User: An exposed phenylalanine sits among charged residues on a helix of my target, a DUF2508 domain-containing protein from Clostridiaceae. I have an 85-residue minibinder designed against that surface.

Target: MNRYSVVQYLLRKGSKYTPKQKKLLKDIEMARQELERCRIYFDTVKDPHLVDYAIYMEEAAKAKYMYLLNEMKKNKIKLKYKNISKNLDNNRKLS

Starting binder: MSREEIYNILLIAIEFAADRFDAEGLDPEELARALIESNLSKEEIIDELVKKFKKLSDEGISAEEIRRVLEKVFLKLKISIEERQ

In silico complex, binder last:
Amino acid sequence: MNRYSVVQYLLRKGSKYTPKQKKLLKDIEMARQELERCRIYFDTVKDPHLVDYAIYMEEAAKAKYMYLLNEMKKNKIKLKYKNISKNLDNNRKLS
Amino acid sequence: MSREEIYNILLIAIEFAADRFDAEGLDPEELARALIESNLSKEEIIDELVKKFKKLSDEGISAEEIRRVLEKVFLKLKISIEERQ
């Protein structure tokens, strides 16, 4: 469970999200994973031309991820990935 | 390599690192201009950027990781020099 994205966990538990909101959450998680793959690729490559390519790939992936986060705000999903992860870890701080 | 070209590479490097390490309170254009005007060597520029990002990145990111990322981005500078010949 915690190996997976907090977004995927919420989608399994979140019957209150509309189909449009659920699709957006899935798209955000896919974009997050792609950004992570681009970062790993940048760390791996050694050829200067591939480094240049890797920089563009990572910037493009981040732009898409940020766009989708903005769409989430427009669709009344107040989801901060950091806060959701923190909430799952903070069971012992329940008020 | 023209001064404008070096500036653009510096700007790319600073913005990329700022995004990668979530650095706040940084003006990439202002920093790139200051570095261009400073007469610092490539290595000295990297040293200054590592110090700057280490201060701005509170997440326990090591100076070694910051340096590795910056040195990779600066490989682009070598390609541009070779292609001019």

How do they meet?

Model: Binder helix 1 reaches the target's F42, I55 and nearby charged residues, while helix 4 runs across F42 toward P48. All structures and binding effects here are computed, not measured. Each variant is compared with the template, the best design so far.

User: What does F16I do in helix 1?

Model: It is predicted to diminish binding sharply. The binder's F16 lies against target F42, I55, E58 and E59, and with isoleucine no reliable pose emerges. A shorter, branched side chain probably cannot cover the same patch.

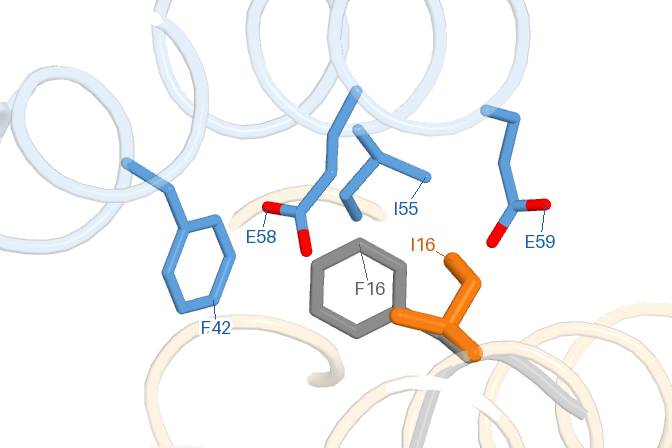
F16I near target F42, I55, E58 and E59, with the old side chain gray, the new one orange and target residues blue. Dashes in these pictures mark polar contacts in a single prediction; only those that persist from model to model count as bonds in the text.

User: And E24G, in a binder loop?

Model: Predicted binding is essentially unchanged, so the template stays. E24 has no consistent partner, and glycine only grazes target K93 and L94.

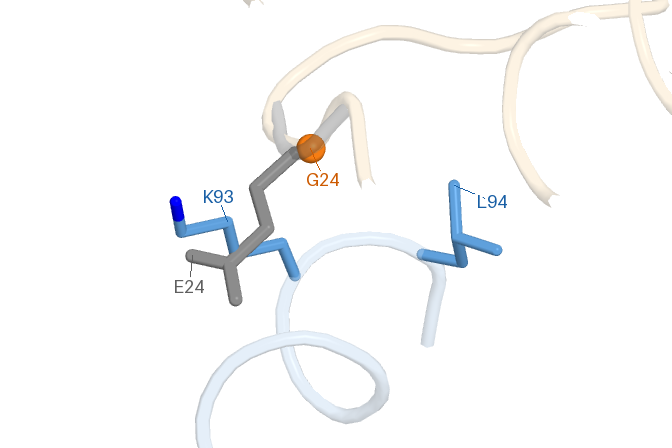
E24G beside target K93 and L94.

User: What about I79Y in helix 4?

Model: It is a poorer predicted binder. I79 rests on target P48, whereas the tyrosine variant cannot be placed with confidence. The larger ring may fit badly against the proline.

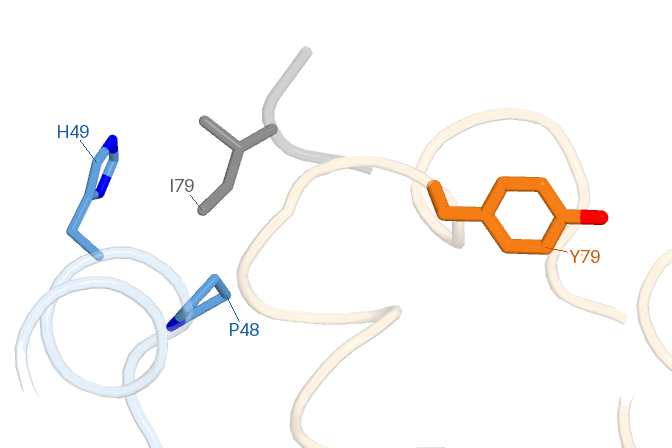
I79Y near target P48 and H49.

User: How does D19N fare in helix 1?

Model: It is predicted to boost binding and becomes the template. Both residues lean on target K62 and hydrogen-bond to its backbone, but aspartate also puts a negative charge near target E59. The similarly sized, neutral asparagine likely relieves that repulsion. The gain comes despite binder L75 losing touch with target P48.

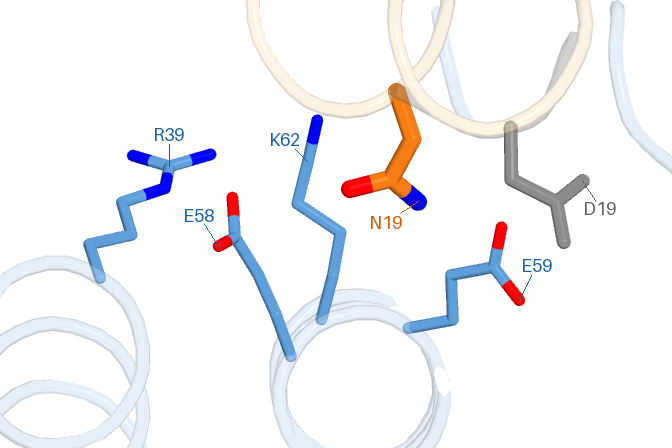
D19N among target R39, E58, E59 and K62.

User: What happens with E15R/E64A/E83A?

Model: Together they are predicted to stabilize the complex, and all three carry forward. In helix 1, E15 only brushes target E59, while arginine forms a salt bridge with it. In helix 4, position 64 has no regular partner either way, and position 83 trades packing and a hydrogen bond with target H49 for contact with P48.

The pose also shifts. Binder I12 meets target I55, K76 replaces V69 against target F42, and K72 exchanges its hydrogen bonds to the target backbone for a salt bridge with D43. This variant alone cannot show which mutation deserves the credit.

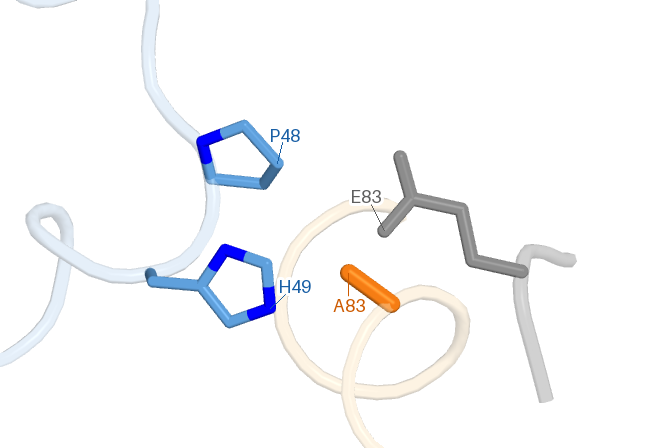
E83A beside target P48 and H49.

User: What if that arginine changes, with R15I?

Model: Predicted binding diminishes greatly. The salt bridge to target E59 disappears and isoleucine hardly reaches that residue, suggesting that a nonpolar group cannot replace the charge pairing.

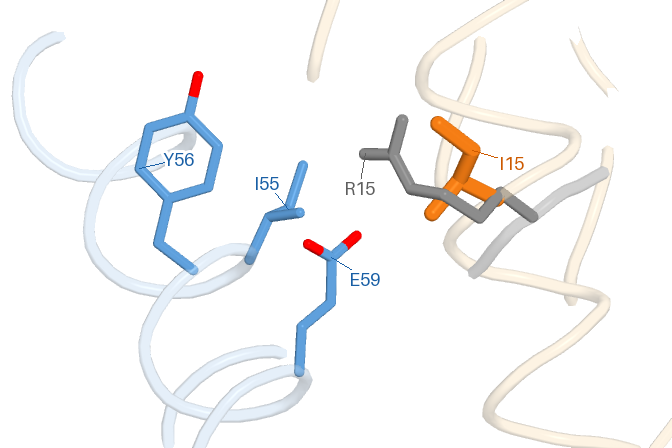
R15I near target I55, Y56 and E59.

User: And R15D/R20K/I79F?

Model: This is a much poorer predicted binder, with no dependable pose. It puts an acid where R15 pairs with target E59, and a ring where I79 meets target P48. It also replaces R20 in helix 1, which lies along target R39 and forms salt bridges with D43 and E58. Any of these could contribute.

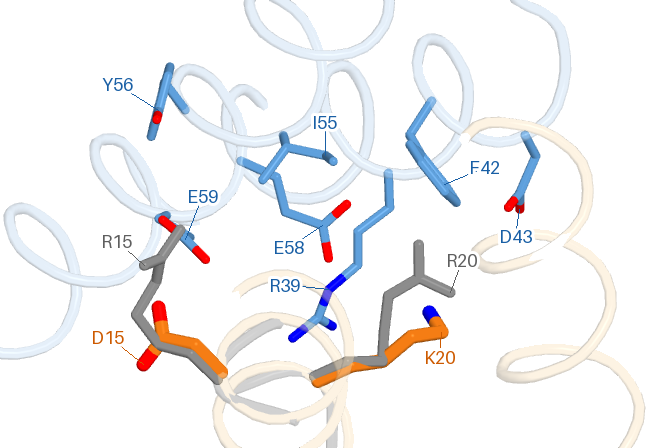
R20K and R15D near target R39, F42, D43, E58 and E59.

User: How about R20I/D58Y/K76Y?

Model: The combination is predicted to destabilize the complex severely, leaving its arrangement uncertain. Isoleucine cannot make R20's salt bridges. Tyrosine replaces K76 in helix 4, which contacts target F42 and V51 and hydrogen-bonds to the backbone of V45. The binder's loop residue D58 has no steady partner to lose. The effects cannot be separated.

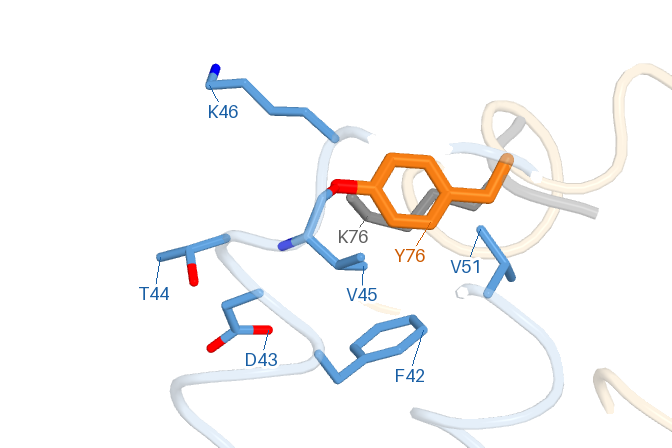
K76Y near target F42, D43, V45 and V51.

User: What does F16E do?

Model: It is predicted to diminish binding drastically, and no convincing pose remains. The template's ring touches target F42, I55 and E58. Glutamate would bring charge onto a nonpolar patch beside an acid. Since isoleucine also fares badly, the ring's size and shape probably matter as well as its nonpolar character.

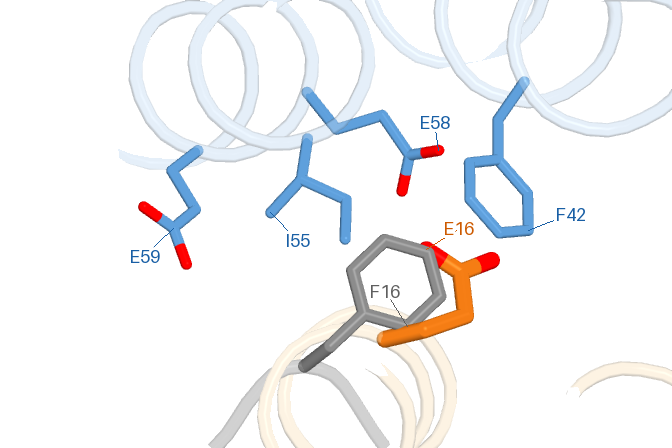
F16E among target F42, I55, E58 and E59.

User: And D58L in the binder's loop?

Model: It is predicted to destabilize the complex. Where aspartate has no lasting contact, leucine just skims target R92, but the pose moves. Binder R15 and K72 lose their salt bridges and K76 leaves target F42, while V69 returns to F42 and K72 regains its backbone hydrogen bonds. The local contacts do not explain the shift.

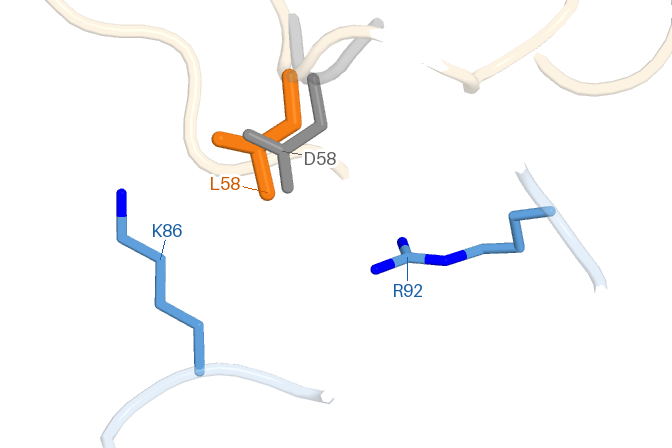
D58L near target K86 and R92.

User: What about R15E, restoring the starting residue?

Model: It is a far poorer predicted binder. Glutamate scarcely contacts target E59 and shares its charge. Binder L77, S80 and A83 also lose their contacts with target I55, V51 and P48, respectively. With both alanines still present, this reversal shows that the template's predicted binding depends on R15.

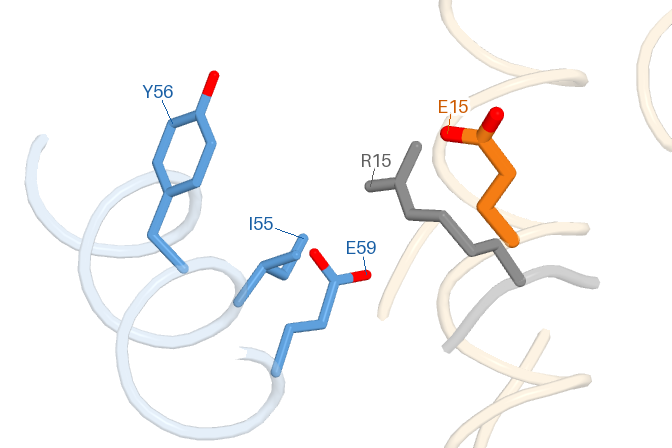
R15E near target I55, Y56 and E59.

User: How does R20Q do?

Model: It is predicted to diminish binding heavily, with no trustworthy pose. Glutamine can hydrogen-bond, but lacks the charge for salt bridges to target D43 and E58. Those apparently outweigh any repulsion between arginine and target R39.

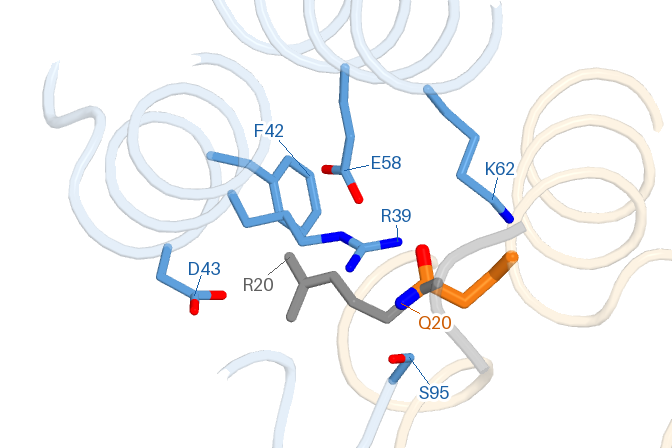
R20Q near target R39, F42, D43 and E58.

User: And R20S?

Model: Serine is predicted to destabilize the complex greatly, and the binder's placement is again unclear. It has neither the charge to pair with the target's acids nor the length to lie along target R39.

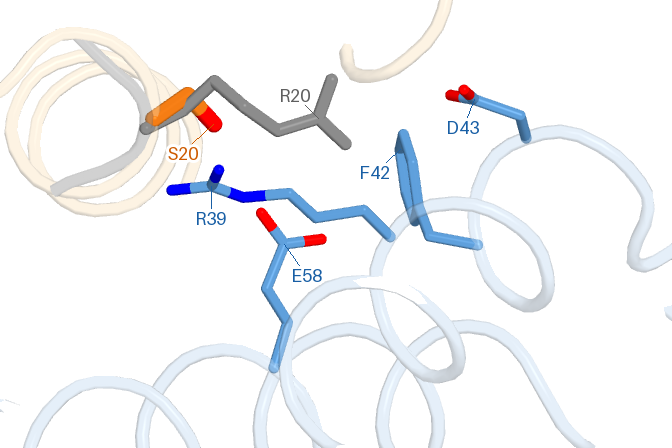
R20S near target R39, F42, D43 and E58.

User: What does K72S do in helix 4?

Model: It is predicted to boost binding and becomes the template. Lysine rests on target F42 and pairs with D43, whereas serine only brushes F42. Meanwhile, binder K76 gains a hydrogen bond to the backbone of target D43 and drops the one to V45. The smaller residue may let K76 settle better, though the contacts do not fully explain the gain.

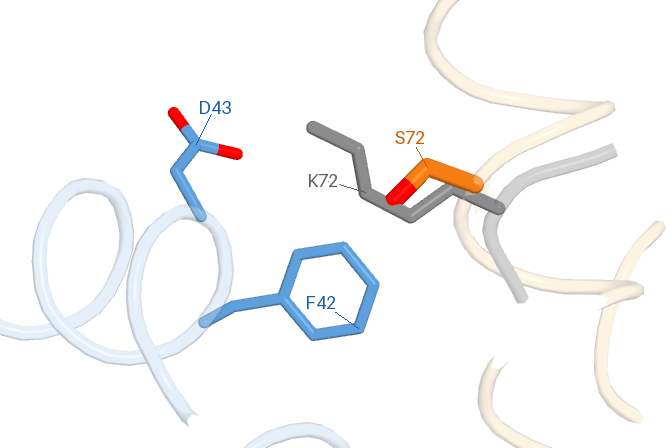
K72S beside target F42 and D43.

User: What about D22E/D58E/R68Q?

Model: Predicted binding stays about level, and the template is kept. Loop position 22 retains its salt bridge to target K62 and adds packing there. Binder position 58 loses the contact with target K86 that it has in this template, and position 68 in helix 4 loses a faint touch on target D43. These effects may be small or may cancel.

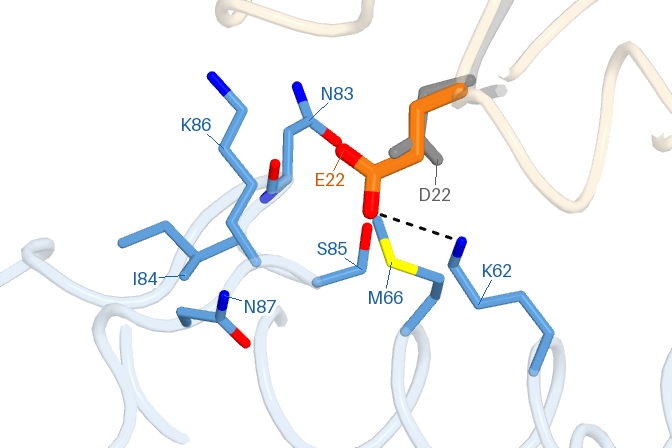
D22E near target K62, M66, K86 and N87.

User: How does R15K fare?

Model: It is a poorer predicted binder, though the drop is smaller than with isoleucine or glutamate. Lysine keeps the charge but makes only glancing contact with target E59. Arginine's longer reach and broad guanidinium group probably make the salt bridge possible.

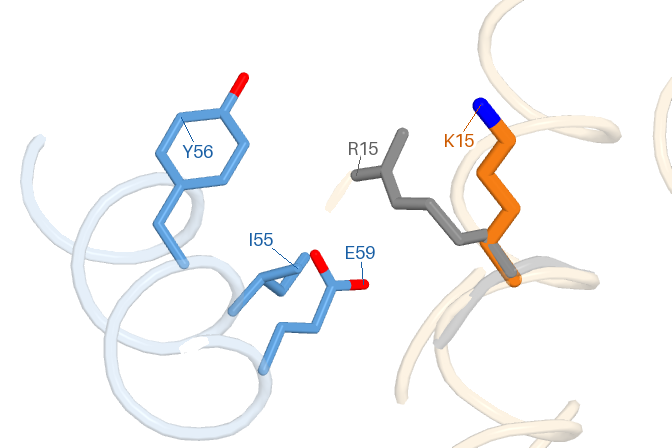
R15K near target I55, Y56 and E59.

User: And R20M?

Model: It is predicted to diminish binding steeply and yields no credible pose. Methionine is long and flexible but cannot pair with target D43 or E58. Like glutamine and serine, it points to a need for positive charge here.

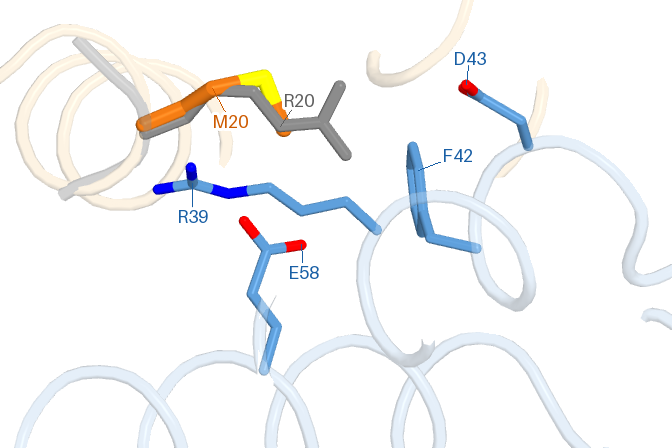
R20M near target R39, F42, D43 and E58.

User: Which design comes out best?

Model: The one carrying E15R/D19N/E64A/K72S/E83A. It is a far better predicted binder than the start, and its interface is modelled with confidence.

Final binder: MSREEIYNILLIAIRFAANRFDAEGLDPEELARALIESNLSKEEIIDELVKKFKKLSDEGISAAEIRRVLESVFLKLKISIEARQ

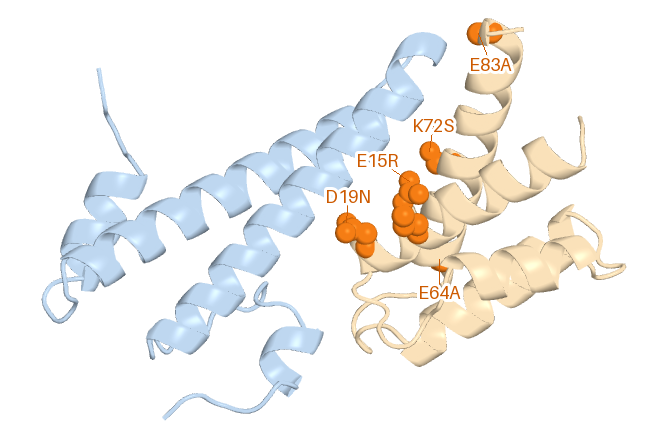
The final complex, with the target pale blue, the binder pale orange and side chains that differ from the start as orange spheres.

User: So what does this target want from a binder?

Model: The predictions favor an aromatic anchor flanked by arginines on helix 1. Binder F16 covers target F42 and I55, R15 pairs with target E59, and R20 bridges target D43 and E58. A neutral amide suits position 19, near target E59 and K62.

On helix 4, they favor a small serine at 72 and isoleucine over tyrosine at 79, against target P48. In the final model, binder K76 hydrogen-bonds to the target backbone, V73 and L77 extend the nonpolar contact, and R84 pairs with target D52, although none of these is tested alone.

The predictions argue against replacing F16, putting acids at 15 or 19 near target E59, removing R20's charge, or placing leucine at loop position 58. Even lysine falls short at 15, so a side chain's reach and shape appear to count alongside its charge.